# An antibody Fv against a YopX domain protein

The surface this antibody covers is a patch of strands and loops on a YopX protein domain-containing protein from Paenibacillus. A loop rich in aromatic side chains lies between the antibody's two chains, with acidic residues on one side and a second loop on the other.

Target sequence: MRGYRFRGKRLDNGEWVFGFGAFIWEDDGVKRAEIYSTCGVYDVDPETVGQYTGKKDEEKNEIFDGDKLYAPGNLDADLQYVGTVEWDDNDNRWEVASFHGRFEYIPDGCVVHGNRWDNPDLLGSEKV

Starting antibody: VH: EVQLQQSGTVLARPGASVKMSCEASGYTYNNPAMHWVKQRPGQGLEWIGAIYLLLSDTSYIQKFKGKAKLTAVTSTTSVYMELSSLTNEDSAVYYCTLVDIDEEKIYWGQGTLVTVSA VL: EIVLTQSPVTLSVTPGDSVSLSCRASRDISKYLHWFQQTSHESPRLLIKYASTLQSGIPSRFSGSGSGTDFTLSINSVETEDFGMYFCQQIRSAHLTFGGGTKLEIK

Predicted structure:
């Protein structure tokens, strides 16, 4: 059984909080979210709430929804953008998407190097 | 400066196989994705599949699984597509494309004409 | 498989006219749609990425709009070089399907 973990950006300070549960609801048309951790319950930006994918990267870091994945290049060891982690509701799977390309799984050999909220302009960022 | 050169016209018989090539030059990006697109005469574009050179991974639309096979030479920018069990429906121009994921650019080859006739 | 339906199939116009081409997706694809142009016997080229972002080197008379399931490519004041085929392509799934195309031809 894979572990269930969630993250979100705290509304009070903008820092990431990680927990074992997440609750997202609407209150008069306004989205709200909470992350449940062992240290308390935190109000977070609902747009930043993401789930652990169940997979760790090559450095043993947990890969979350919205993470940007990189791998060493074919011609040198510099890290190259592979794609951004997304959940596909239609086929119920984790995907990794980039400009004009999409993996229907999370590839091996990657490392997490940023995410779509902290690093919106990092190579391969989604356009508005 | 980025250029894609595809192999020449192929004349084939039904039931045969054909292997065509796409060679890229003039690019410095080392995470290319290579896609293949079919266009029958007077018809639209049909996506076949992609090969992602960084991770040596392939993806195909269902119609072309078992029909098309994409391979690459690991030390070069050459990609190959093999079409098997050819029929008249396989008569088309086949384009390769190189995707520069970082710069969000797509380069197209000149196309390879395949003609299948009895 | 995501199906893209382009309309009209053929659009006959005079140079200087302004036109709009439609692409409709069988499901919500957000803004994950590209537009391509294929003139004469040349290879296609990318015009618009992510529904509305103009590709570098493409004349500003081209523009794109829409999200979700309904998308539009607009050409303000068609020039003689613009006649040819126009295709939309979705990039929401790993299987990057194209629409059937719209032929823009001289009246």
């Amino acid at each position: 059984m894979r572990g269930y973990r969630f993250r979100g950006k705290r509304l009070d300070n903008g820092e990431w909080v990680f927990g074992f549960g997440a609750f997202i609801w609407e209150d008069d048309g306004v989205k709200r979210a909470e992350i449940y951790s062992t240290c308390g319950v935190y109000d977070v930006d609902p747009e930043t709430v993401g789930q652990y994918t169940g997979k760790k990267d090559e450095e043993k870091n947990e890969i979350f929804d919205g993470d940007k994945l990189y791998a060493p290049g074919n011609l040198d060891a510099d890290l190259q953008y592979v794609g951004t982690v997304e959940w596909d509701d239609n086929d119920n799977r984790w995907e990794v998407a980039s400009f004009h390309g999409r993996f229907e799984y999370i590839p091996d050999g990657c490392v997490v190097h940023g995410n779509r909220w902290d690093n919106p302009d990092l190579l391969g960022s989604e356009k508005v | 400066e980025v250029q894609l050169q595809q192999s020449g016209t192929v004349l084939a018989r039904p039931g045969a196989s054909v292997k065509m090539s796409c060679e890229a030059s003039g690019y410095t990006y080392n995470n290319p994705a290579m896609h293949w697109v079919k266009q029958r005469p007077g018809q639209g574009l049909e996506w076949i599949g992609a090969i992602y050179l960084l991770l040596s991974d392939t993806s195909y639309i269902q119609k072309f699984k078992g029909k098309a096979k994409l391979t690459a030479v690991t030390s070069t920018t050459s990609v190959y597509m093999e079409l098997s069990s050819l029929t008249n429906e396989d008569s088309a121009v086949y384009y390769c494309t190189l995707v520069d994921i970082d710069e969000e650019k797509i380069y197209w080859g000149q196309g390879t004409l395949v003609t299948v006739s009895a | 498989e995501i199906v893209l339906t382009q309309s009209p199939v053929t659009l006959s116009v005079t140079p200087g006219d302004s036109v709009s081409l439609s692409c409709r997706a069988s499901r919500d694809i957000s803004k994950y749609l590209h537009w391509f142009q294929q003139t004469s016997h040349e290879s296609p080229r990318l015009l618009i990425k992510y529904a509305s972002t103009l590709q570098s080197g493409i004349p500003s008379r081209f523009s794109g709009s829409g999200s979700g399931t309904d998308f539009t490519l607009s050409i303000n004041s068609v020039e003689t070089e613009d006649f040819g085929m126009y295709f939309c392509q979705q990039i929401r799934s790993a299987h990057l399907t194209f629409g059937g195309g719209t032929k823009l031809e001289i009246k």

The structures and binding effects described here may be plausible, but all are computed and none is measured. Numbering runs sequentially along each chain and follows no antibody scheme. Antibody residues are marked heavy-chain or light-chain, and all others belong to the target.

## The central loop and its flanks

Where heavy-chain L53→R + heavy-chain L54→H + light-chain L96→R are made, predicted affinity slips. Heavy-chain position 53 only grazes target N74 either way, while its neighbour in CDR-H2 shifts from A71 and G73 to P72 and G73. Light-chain R96 hydrogen-bonds to the backbone of target H100 instead of resting against that residue, and heavy-chain H35 loses its hold there. The long arginine may disturb this site, but the substitutions cannot be judged separately. The starting antibody remains the template, the best design so far, from which each mutant is made.

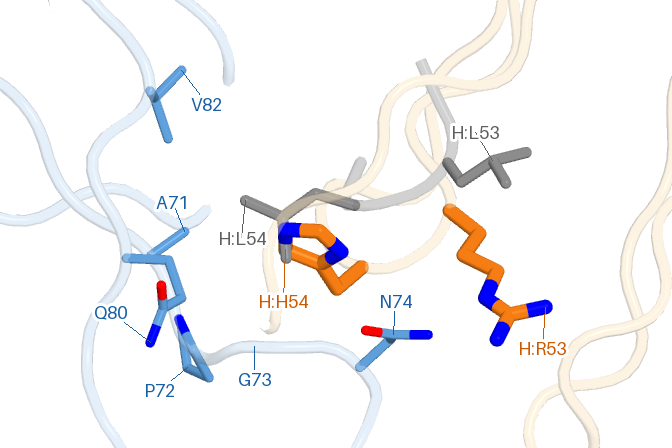
Heavy-chain L53→R and L54→H near target A71, P72, G73 and N74, with old side chains gray, new ones orange and target residues blue. In every panel, a dashed line is a polar contact in that particular model; a bond that most other predictions lack is treated as absent in the text.

As for light-chain Q89→Y + R92→S, the mutant is predicted to bind about as well as before. CDR-L3 gives up a hydrogen bond to target H100 and salt bridges to D88 and E95, but keeps its backbone bond to R102. Removing a positive charge beside target R102 may offset the losses, as may rearranged heavy-chain packing around H100. The template stays.

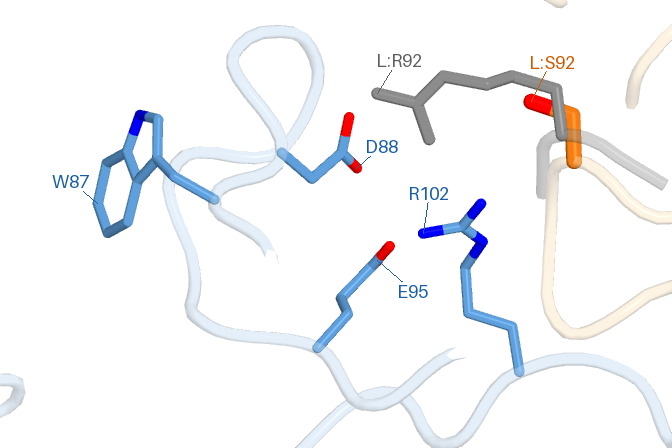
Light-chain R92→S beside target D88, E95 and R102.

Heavy-chain N30→T + light-chain L96→N yields a mutant expected to grip the target more firmly than the template. The threonine still touches target L75 but loses Q80 and a hydrogen bond to D76, and the asparagine hardly reaches H100. Elsewhere, heavy-chain I101 meets target H100, and light-chain A94 gains a backbone hydrogen bond to target E104. The benefit may therefore come indirectly, as neighbouring residues settle. Both substitutions enter the template.

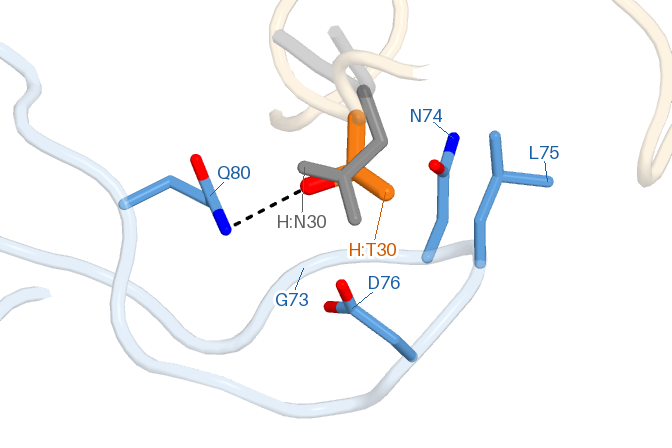
Heavy-chain N30→T near target L75, D76 and Q80.

## CDR-H3 and the light-chain edge

If you make heavy-chain I101→L + I106→F, predicted binding goes down. The leucine adds target S98 and F99 to the existing contacts with Y81 and H100, while the phenylalanine lies against F99 as isoleucine does. These contacts do not explain the decline, although the stiffer, beta-branched isoleucines may shape CDR-H3 better. Neither substitution is kept.

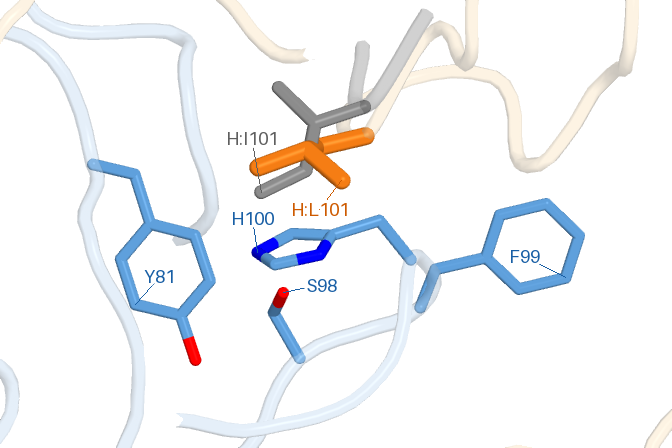
Heavy-chain I101→L among target Y81, S98, F99 and H100.

Where light-chain D28→Q is made, modelled affinity is preserved. Neither side chain makes lasting contact with the target, so the charge at this CDR-L1 position probably matters little. The template keeps aspartate.

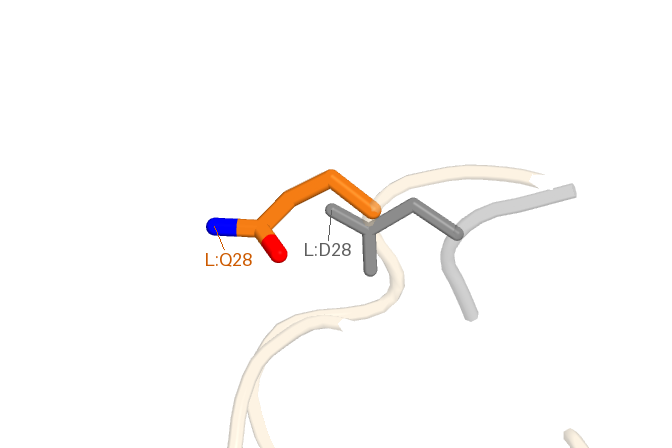
Light-chain D28→Q, with no target residue close enough to draw.

## CDR-H1, CDR-H2 and CDR-L3 along the central loop

As for heavy-chain Y52→N, the antibody ends up binding far worse in the prediction. The tyrosine in CDR-H2 lies against target H100 and F103, and the much shorter asparagine plausibly cannot fill that space. The mutant cannot be placed reliably on the target, so its contacts are unknown, and it is set aside.

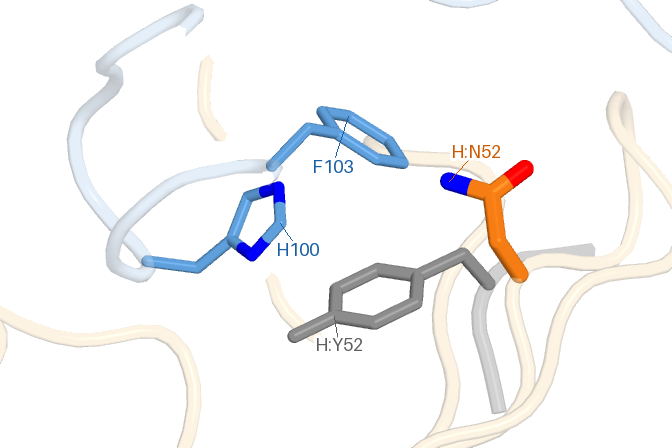
Heavy-chain Y52→N beside target H100 and F103.

Heavy-chain A33→I yields a mutant predicted to hold on about as firmly as the template. Both side chains touch target H100. Elsewhere, hydrogen bonds to target Q80 and H100 appear, while one to E86 and some packing disappear. The extra bulk seems tolerated without net benefit, and alanine stays.

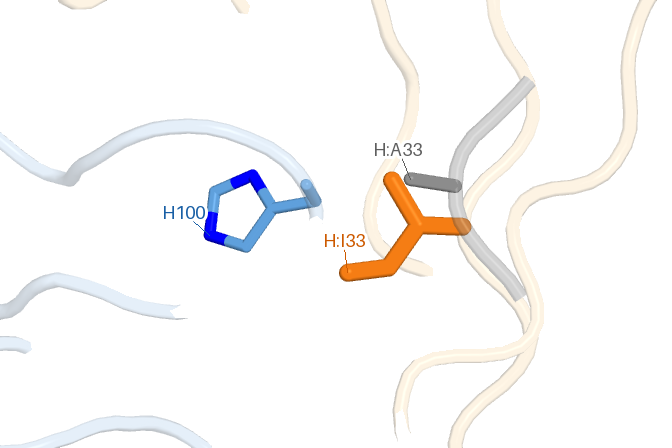
Heavy-chain A33→I next to target H100.

If you make heavy-chain L55→N + light-chain I91→T + light-chain A94→S, computed binding goes up. The asparagine trades packing against target F103 and P107 for a hydrogen bond to Y105. The threonine bonds through its backbone to R102, which the isoleucine only brushes, and the serine offers a hydroxyl to E104 in place of a backbone bond. Heavy-chain Y52 also gains a bond to the backbone of target R102. This stretch seems to suit small polar partners, though no single substitution can take the credit. All three join the template.

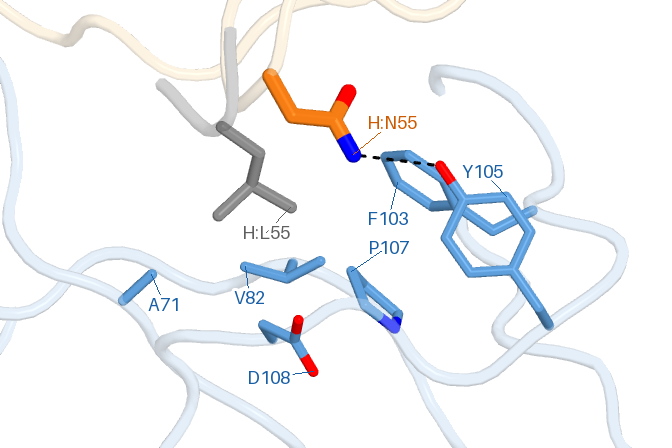
Heavy-chain L55→N near target F103, Y105 and P107.

## The acidic patch and target F99 to E104

Where heavy-chain E104→F + light-chain R92→N are made, predicted affinity falls steeply, and no dependable bound structure emerges. In the template, the glutamate touches target F99 and L123, and the arginine pairs with D88 and E95. An earlier mutant loses that arginine without evident cost, which casts suspicion on the bulky phenylalanine, but asparagine need not behave like serine. The template is unchanged.

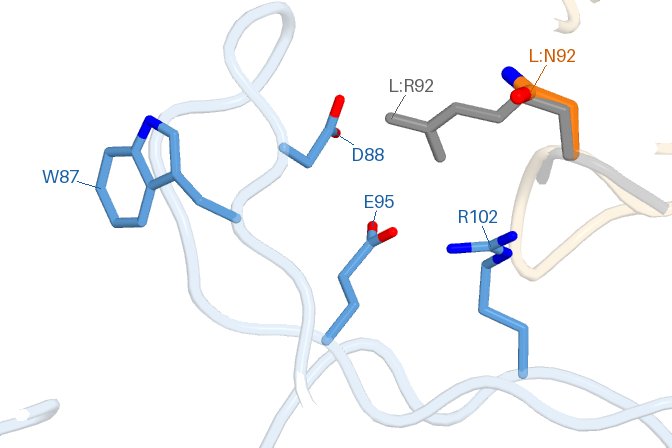
Light-chain R92→N, laid onto the template's pose, near target D88, E95 and R102.

As for heavy-chain Y52→K, the mutant is expected to bind better. Like tyrosine, lysine lies along target G101 and F103 and hydrogen-bonds to the backbone of R102. Nearby, heavy-chain N55 now reaches target F103, light-chain H34 meets target H100, and light-chain S94 adds a backbone bond to target E104. Taken with the asparagine result, this suggests that the position needs length and a hydrogen-bond donor more than a ring. Lysine is carried forward.

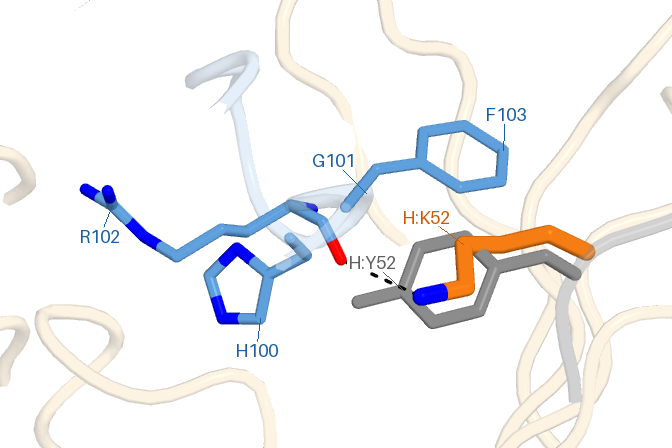
Heavy-chain Y52→K alongside target H100, G101, R102 and F103.

Light-chain H34→F + T91→M + S94→Y yields a mutant with a far weaker modelled grip. The three template residues together engage target F99, H100, R102 and E104. Each replacement is larger and more hydrophobic, so crowding is a reasonable guess, but the mutant's placement is too uncertain to confirm it. None is adopted.

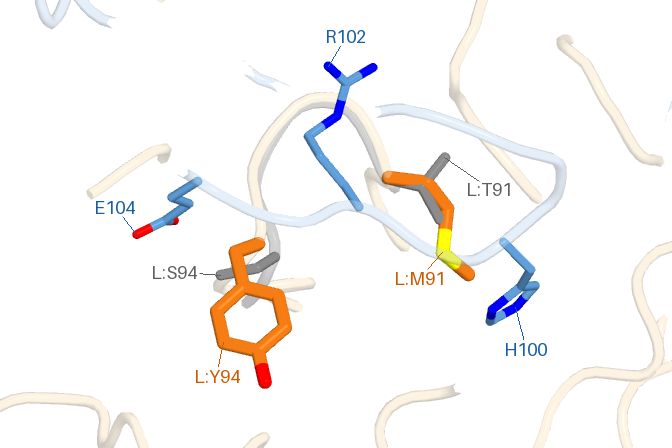
Light-chain T91→M and S94→Y near target H100, R102 and E104.

## The heavy-chain rim

If you make heavy-chain K105→D, predicted binding stays put. The lysine only skims target F99, and the aspartate has no stable partner on the target. Some CDR-H1 contacts shift, but the charge reversal seems too peripheral to matter. The template retains lysine.

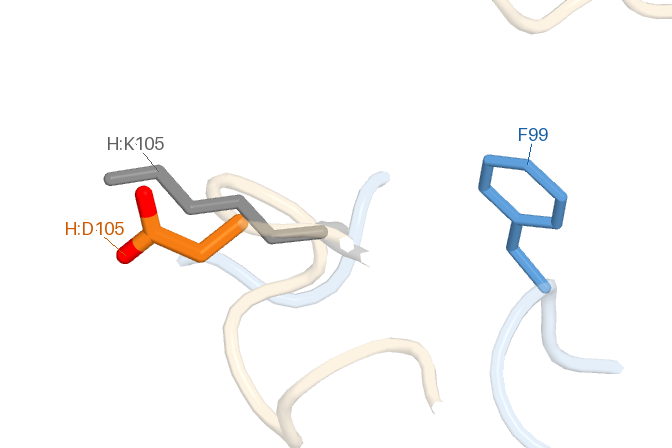
Heavy-chain K105→D near target F99.

Where heavy-chain T30→N restores the starting residue, computed affinity is about the same. Contact moves from target G73, N74 and L75 to Q80, while heavy-chain Y29 lets go of target Q80 and Y81. This hints that light-chain L96→N matters more in the earlier pair, although the surrounding sequence now differs. Threonine stays.

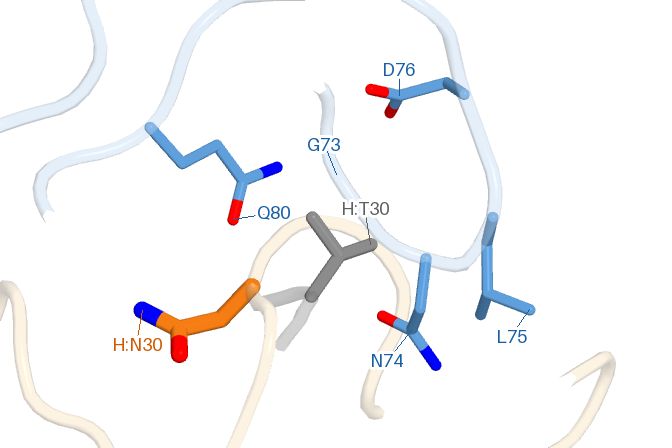
Heavy-chain T30→N beside target G73, N74, L75 and Q80.

## The pocket around target F99 and H100

As for heavy-chain V99→A + light-chain Y32→N + light-chain H34→T, the mutant ends up with far worse predicted binding. In the template, the valine and histidine both press against target F99 and H100, and the tyrosine hydrogen-bonds to E86. Shrinking all three probably leaves the central loop poorly supported, though there is no trustworthy complex to inspect. The substitutions are dropped.

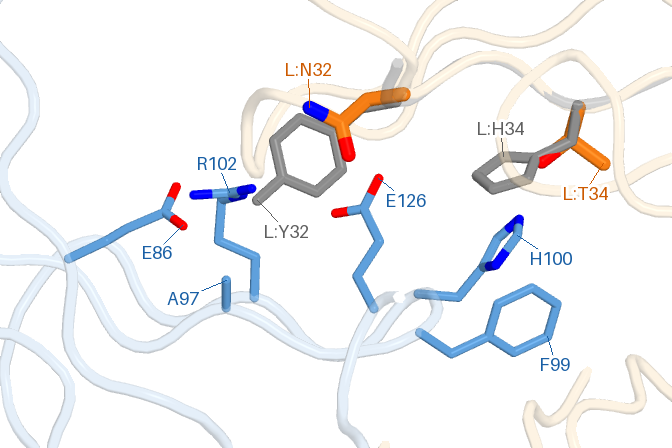
Light-chain Y32→N and H34→T, laid onto the template's pose, near target E86, F99 and H100.

## The whole interface

The best design carries heavy-chain N30→T + Y52→K + L55→N and light-chain I91→T + A94→S + L96→N. It is predicted to bind far better than the starting antibody, and its interface is modelled with confidence.

Final antibody: VH: EVQLQQSGTVLARPGASVKMSCEASGYTYTNPAMHWVKQRPGQGLEWIGAIKLLNSDTSYIQKFKGKAKLTAVTSTTSVYMELSSLTNEDSAVYYCTLVDIDEEKIYWGQGTLVTVSA VL: EIVLTQSPVTLSVTPGDSVSLSCRASRDISKYLHWFQQTSHESPRLLIKYASTLQSGIPSRFSGSGSGTDFTLSINSVETEDFGMYFCQQTRSSHNTFGGGTKLEIK

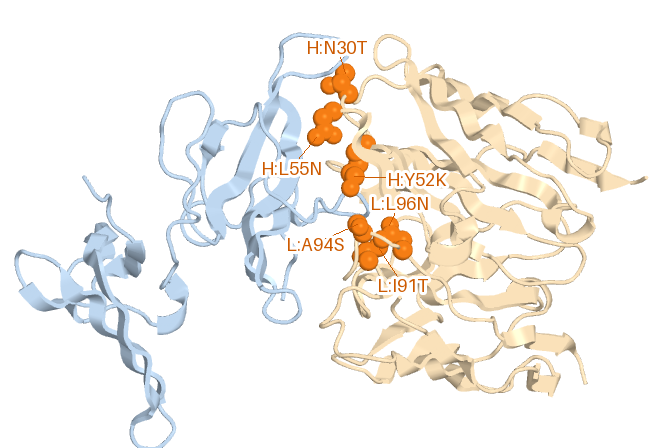
The final complex, with the target pale blue, the antibody pale orange and side chains that differ from the start as orange spheres.

The predictions favor a snug pocket around target F99 and H100, lined by the branched hydrophobics heavy-chain V99 and I106, together with heavy-chain H35 and light-chain H34, Y50 and Q89. Beside it, heavy-chain I101 covers target Y81. Along target G101 to Y105, they favor a long hydrogen-bond donor at heavy-chain 52, with lysine the best tried, and, as a group, small polar residues at heavy-chain 55 and light-chain 91, 94 and 96.

Heavy-chain 30, 33 and 105 and light-chain 28 appear tolerant, and the salt bridges of light-chain R92 may be dispensable. The clearest change to avoid is shortening heavy-chain 52 to asparagine. Judging from combined substitutions only, the predictions also disfavor shrinking the pocket's walls, putting bulky side chains at light-chain 91, 94 and 96, and introducing phenylalanine at heavy-chain 104 or 106.